The site on this bacterial putative pterin-4-alpha-carbinolamine dehydratase poses a mixed chemical problem. A strand offers backbone hydrogen bonds and greasy side chains, while the surface around it carries histidines and charges of both signs. All structures and binding effects described here are computed, not measured.

Target sequence: MAGSSTSRSALSPSEVRAGLSGLDGWSYEDDKLHRTLEFGTFREAMGFLTRIAFEAEELNHHPELFNVYSTVRIGLTTHDAGDKVSAMDLELARRINQIAWI

Starting minibinder, 89 residues: GDKLTPEEAERFRERFIRMANELARKHGKKFLVEIFFGESQESGRPIAFIFIFDVKPGEPPQEVAFFMNFYPAKVDFDLLRKVVEEAAQ

Structure prediction before any mutation:
Amino acid sequence: MAGSSTSRSALSPSEVRAGLSGLDGWSYEDDKLHRTLEFGTFREAMGFLTRIAFEAEELNHHPELFNVYSTVRIGLTTHDAGDKVSAMDLELARRINQIAWI
Amino acid sequence: GDKLTPEEAERFRERFIRMANELARKHGKKFLVEIFFGESQESGRPIAFIFIFDVKPGEPPQEVAFFMNFYPAKVDFDLLRKVVEEAAQ
Repeated sequence: MAGSSTSRSALSPSEVRAGLSGLDGWSYEDDKLHRTLEFGTFREAMGFLTRIAFEAEELNHHPELFNVYSTVRIGLTTHDAGDKVSAMDLELARRINQIAWI
Repeated sequence: GDKLTPEEAERFRERFIRMANELARKHGKKFLVEIFFGESQESGRPIAFIFIFDVKPGEPPQEVAFFMNFYPAKVDFDLLRKVVEEAAQ
């Protein structure tokens, strides 16, 4: 399953929006998927970022990550797709949503 | 591919540090800003990492924000500013 079937080719905006219909908390703006997460503490935010790092390594697909205190902002786009959203971005978003936290 | 020239890197560094210092001063704080440029192992494209530390007399610098794995030439600078301002508050 991992690494063999998920495309890094650019999706049309309608394909991106269709892929987002089951992905709570993500928005599509400026050719990126965006999500902001608020944690109770910095320690919790860093733990979550570590979990994201493992998912990113497994997929060999790495998000933009911005952290301030206990807030994490995530941006997903595929550079090799002309800085547009691909199925790989949707897959990483799905995995991030499945990370248990708290 | 699309390398980040030394001139482009320095221009980004100067712009970012000036903005961060202005926001820190606005809120009565002093930041130490460290910026690193490298290449993505995934794509070979130039990327940047930024770490911001709050500096207070008699205390070691404390990290309050970071930005990772973004392409400086195409990043939304308004987003960077928003995060830095949150760190300054």

The binder's third strand pairs with the target from L65 to Y69, its second helix covers target F66 and V68, and a loop reaches target H61, H62 and H79. Each round is compared with the incumbent, the best design so far.

## Round 1: R45Q

Could R45Q give the binder a tighter hold on the target? No, the predicted hold stays similar, and the incumbent remains. On the binder's second strand, arginine lies against target H79 and hydrogen-bonds to it. Glutamine only grazes it, and binder N69 loses its bonds to the backbone of target H62 and P63, suggesting that these contacts are dispensable here.

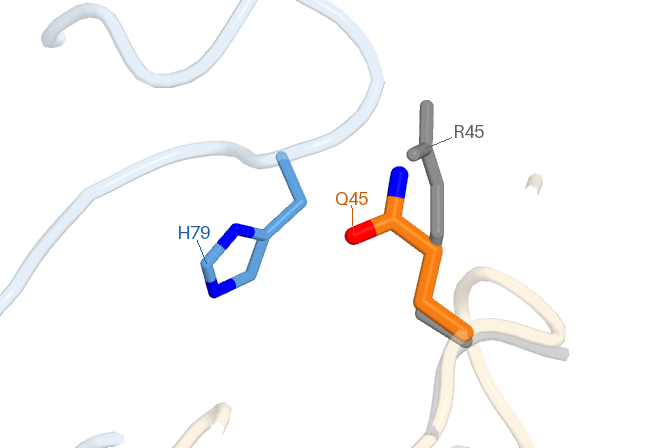
R45Q beside target H79, with the old side chain gray, the new one orange and the target blue. Each close-up shows one of several predicted models, with close polar atoms joined by dashes; the description keeps to bonds found in a majority of the models.

## Round 2: E42K, F66L, L80K

Are E42K, F66L and L80K likely to make the binder stickier? No, likely far less sticky, with no reliable placement. In the incumbent, loop residue E42 forms a salt bridge with target R8, strand residue F66 meets target M46, L49 and N67, and helix residue L80 covers target F66. Charge reversal and poorer packing could both contribute.

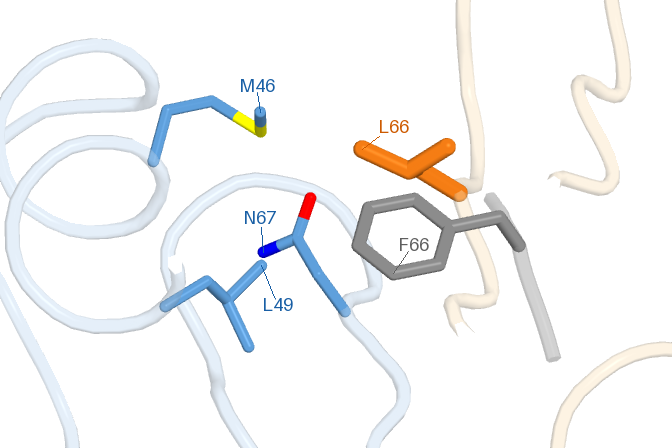
Binder F66L with target M46, L49 and N67.

## Round 3: V75Q

Is the V75Q variant a stronger binder? No, it is predicted to be weaker, and its position is uncertain. This loop valine only brushes target F66, so its contacts explain little. A longer, polar side chain may suit that greasy neighborhood poorly.

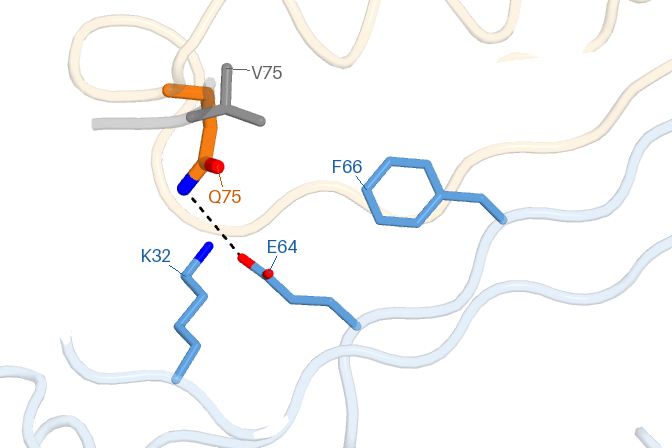
V75Q with target K32, E64 and F66.

## Round 4: V64I, M68K, N69I

Do V64I, M68K and N69I compromise recognition of the target? Yes, predicted recognition suffers severely, and no dependable complex emerges. On the binder's third strand, V64 and M68 pair with target Y69 and L65, while N69 hydrogen-bonds to target backbone. Charge beside target L65 may be costly, but the substitutions' effects cannot be separated.

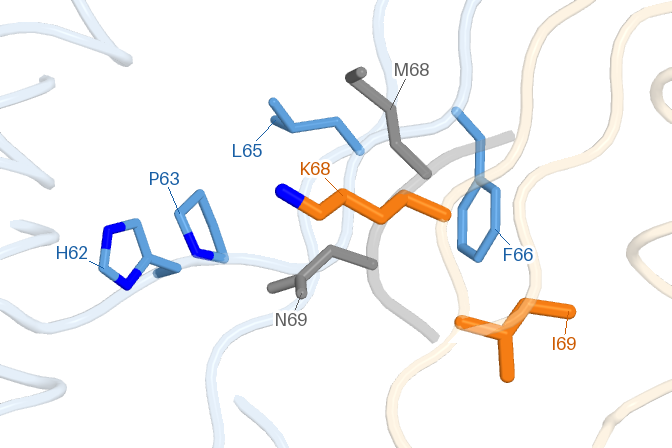
M68K and N69I laid onto the earlier design's pose, with target H62, P63, L65 and F66.

## Round 5: M68V

Is binding diminished in the M68V variant? Yes, modelled binding is diminished, and the variant cannot be placed reliably. Methionine meets target L65 through both backbone and side chain. Valine is also hydrophobic but perhaps lacks the reach.

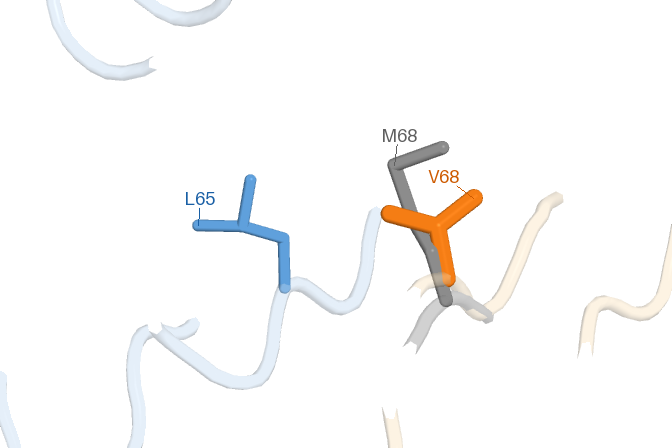
M68V beside target L65.

## Round 6: V64P

Could V64P tighten the binder's hold? No, the predicted hold is far looser, with no settled arrangement. Valine rests against target Y69 and pairs with its backbone. Proline lacks an amide hydrogen and distorts strands, which probably disrupts that pairing.

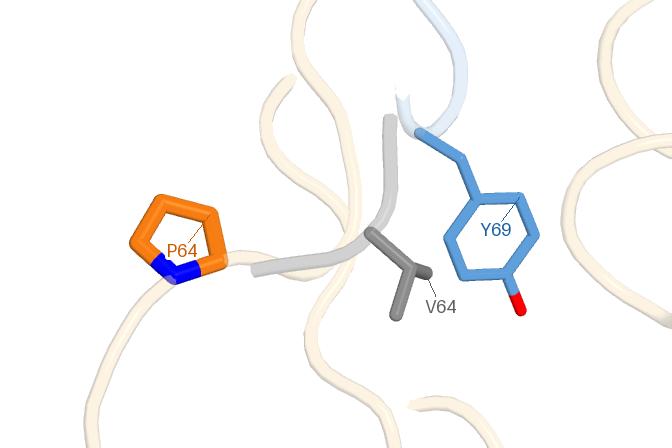
V64P laid onto the earlier design's pose, beside target Y69.

## Round 7: S43D

Is S43D likely to make the binder stickier? Yes, likely stickier, and it joins the incumbent. Both serine and aspartate sit against target H79 from the binder's loop, while binder R45 loses its hydrogen bond to that histidine. A carboxylate may complement the histidine, though no added contact explains the gain.

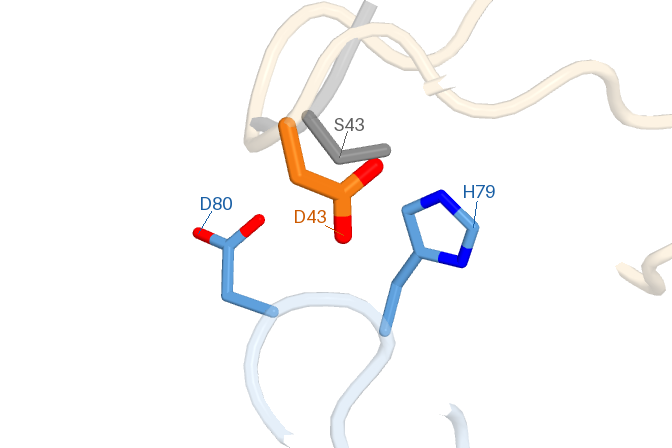
S43D with target H79 and D80.

## Round 8: V64T

Is the V64T variant a stronger binder? No, it is predicted to be far weaker, with no trustworthy placement. Threonine nearly matches valine's shape but trades a methyl for a hydroxyl, suggesting that the contact with target Y69 needs a nonpolar surface.

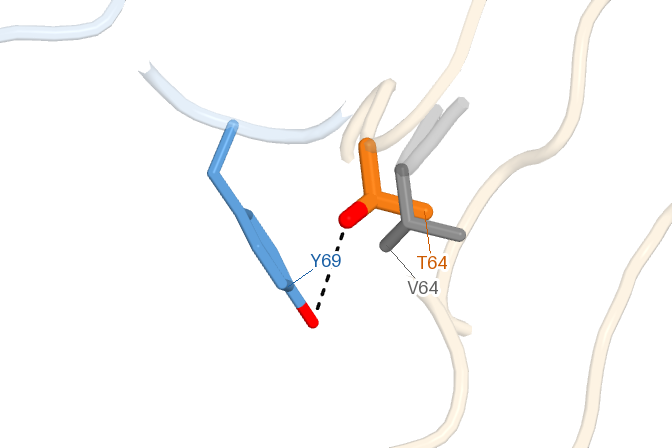
V64T beside target Y69.

## Round 9: G1S, E42R, F70I

Do G1S, E42R and F70I compromise recognition? Yes, computed recognition is badly compromised, leaving the complex unresolved. Binder G1 has no steady contact, but E42 bonds to target R8, H61 and H62, and binder F70 lies on target E64 and F66. Repulsion from target R8 and loss of the aromatic ring are plausible causes, neither isolated.

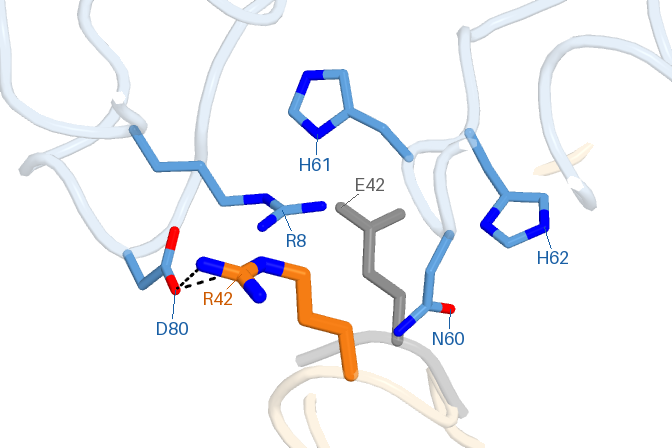
E42R with target R8, N60, H61, H62 and D80.

## Round 10: F66Y

Is binding diminished in the F66Y variant? No; predicted binding is enhanced, and the substitution is kept. Tyrosine preserves the strand's backbone bond to target N67 and its contact with target M46. It gives up target L49, while binder M68 gains packing against target L49 and L65, and binder V83 leaves target R73. The benefit may come from this repacking, since the hydroxyl shows no bond to the target.

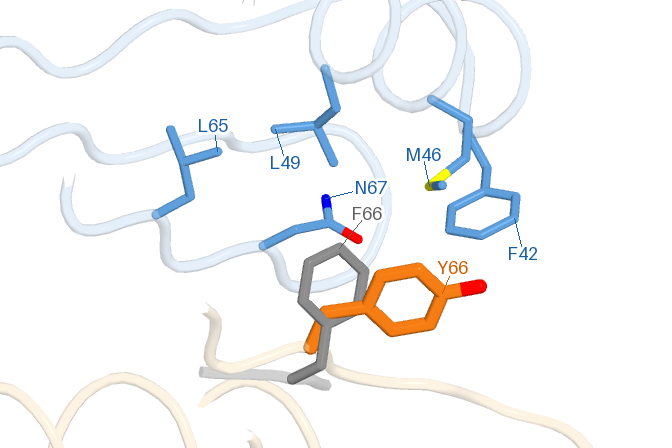
Binder F66Y with target F42, M46, L49, L65 and N67.

## Round 11: F67M

Could F67M give the binder a tighter hold? No, a far looser hold is predicted, without a clear bound position. This third-strand phenylalanine leans on target F66. With these neighbors, flexible methionine apparently cannot stand in for the ring.

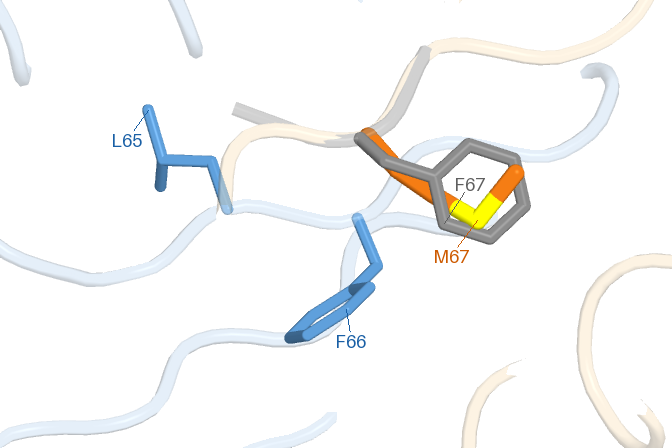
F67M with target L65 and F66.

## Round 12: R45Q, N69Q, F70S

Are R45Q, N69Q and F70S likely to increase stickiness? No, the binder is likely far less sticky, and its placement is doubtful. The original residues meet target H79, the target backbone at H62 and P63, and target E64 and F66, respectively. R45Q alone is neutral in round 1, so suspicion falls on the lengthened amide at binder position 69 or the missing ring at 70.

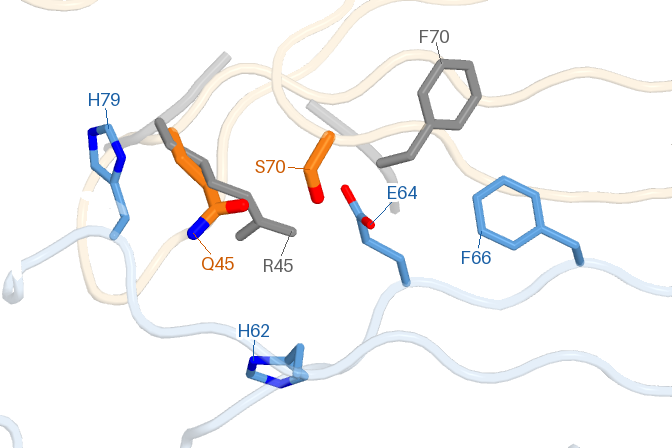
R45Q and F70S laid onto the earlier design's pose, with target H62, E64, F66 and H79.

## Round 13: E86R

Is the E86R variant a stronger binder? No, it is expected to be far weaker, with no convincing complex. The helix glutamate touches target V68 and forms a salt bridge with target R73. Arginine probably turns attraction into repulsion, especially with binder K82 already near that positive charge.

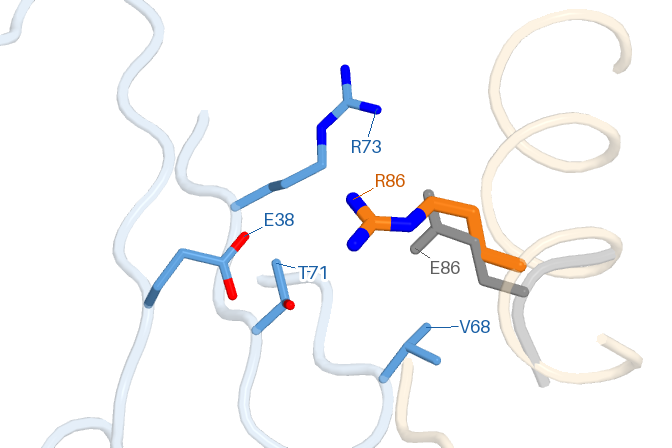
E86R with target E38, V68, T71 and R73.

## Round 14: E63Q, F67M, Y71M

Do E63Q, F67M and Y71M compromise recognition? No, predicted recognition improves, and all three enter the incumbent. Strand position 63, previously without steady contact, now skims target F42, and binder M67 maintains the contact with target F66. Loop residue M71 keeps tyrosine's contact with target H79 but drops those with target E64 and D83.

Binder R45 replaces N69 in bonding to the backbone of target H62, while binder Y66 and M68 leave target M46 and L49. These shifts do not clearly explain the gain, but the contrast with round 11 suggests that the effect of F67M depends on its surroundings.

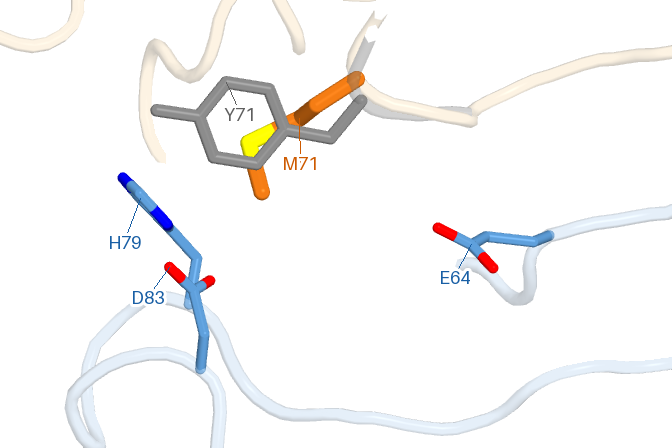
Y71M with target E64, H79 and D83.

## Round 15: V64L

Is binding diminished in the V64L variant? Yes, predicted binding is greatly diminished. Leucine retains valine's contacts with target Y69, but farther away binder D43, R45 and N69 lose contacts with target H79, H62 and P63, while binder N69 and F70 gain others. The extra bulk may shift the whole strand.

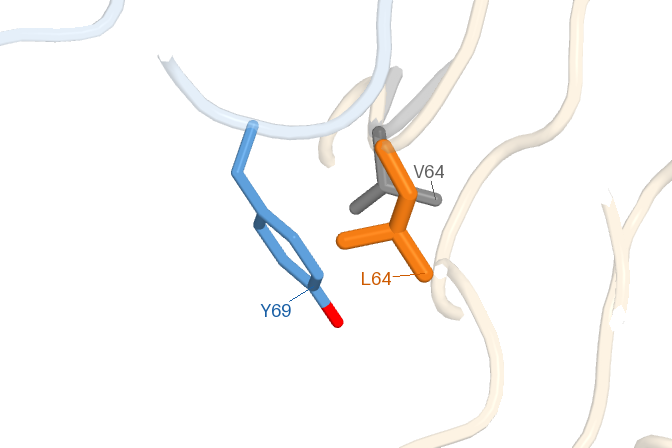
V64L beside target Y69.

## Round 16: E42L, M68N, N69K

Could E42L, M68N and N69K tighten the hold? No, the modelled hold is far looser. Leucine forfeits glutamate's bonds to target R8, H61 and H62. Asparagine bonds to target backbone but loses methionine's packing on target L65, and lysine exchanges a bond to target P63 for a salt bridge with target E64. The new polar contacts apparently cannot offset the combined losses.

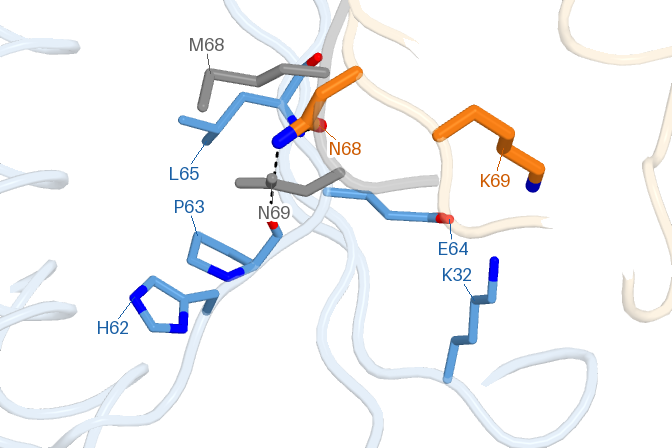
M68N and N69K with target K32, H62, P63, E64 and L65.

## Round 17: N69Y

Is N69Y likely to make the binder stickier? No, likely far less sticky. Asparagine's bond to the backbone of target P63 gives way to a ring contact with target F66. Binder F70 loses that same partner, and binder R45 and M71 lose contacts with target H62 and H79. The larger residue seems to displace its neighbors.

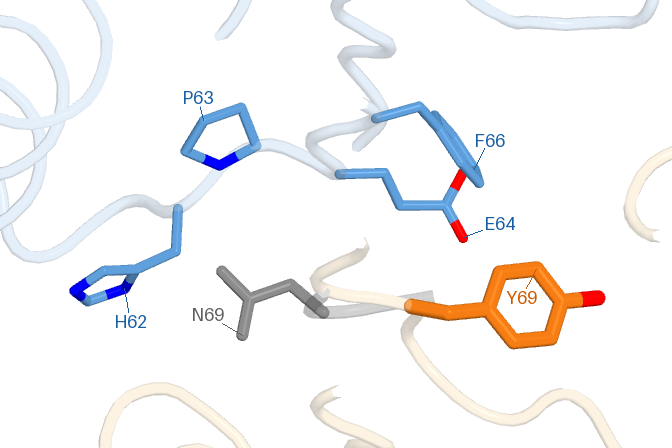
Binder N69Y with target H62, P63, E64 and F66.

## Round 18: A87L

Is the A87L variant a stronger binder? No, it is predicted to be far weaker. Leucine keeps alanine's backbone bond to target Y69 and adds packing against target V68 and Y69, but binder E86 loses touch with V68. Crowding at the helix end is possible, though the contacts hardly explain so large a drop.

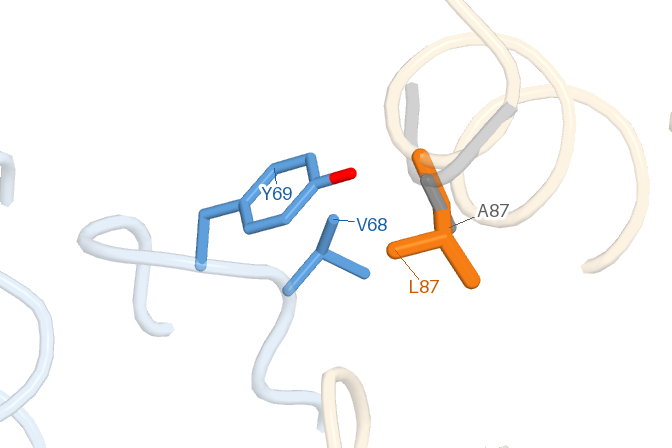
A87L with target V68 and Y69.

## What this target wants

The best design is the round 14 variant, carrying S43D, E63Q, F66Y, F67M and Y71M. It is predicted to bind far better than the start, with a confidently modelled interface.

Final sequence: GDKLTPEEAERFRERFIRMANELARKHGKKFLVEIFFGESQEDGRPIAFIFIFDVKPGEPPQQVAYMMNFMPAKVDFDLLRKVVEEAAQ

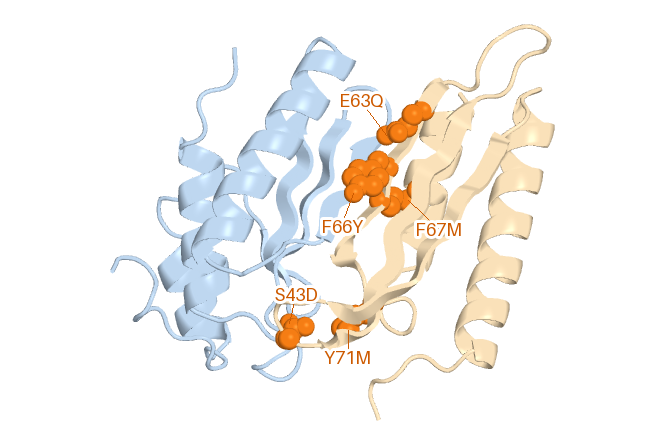
The final complex, with the target pale blue, the binder pale orange and side chains that differ from the start as orange spheres.

The predictions favor a binder strand whose positions 64, 66 and 68 pair with the backbone of target Y69, N67 and L65. They prefer valine at 64, tyrosine at 66, methionine at 68 and compact asparagine at 69. Binder M67, F70, V75, L79 and L80 give target F66 a nonpolar cover, although M67 is favored only in the company of Q63 and M71.

Around that core, they favor acidic binder residues: D43 beside target H79, E86 opposite target R73 and, on evidence from combined substitutions only, E42 near target R8. They disfavor reversing the charges in those salt bridges, placing proline or a polar group at binder position 64, and adding bulk at 64, 69 or 87, even when the larger side chain brings new contacts.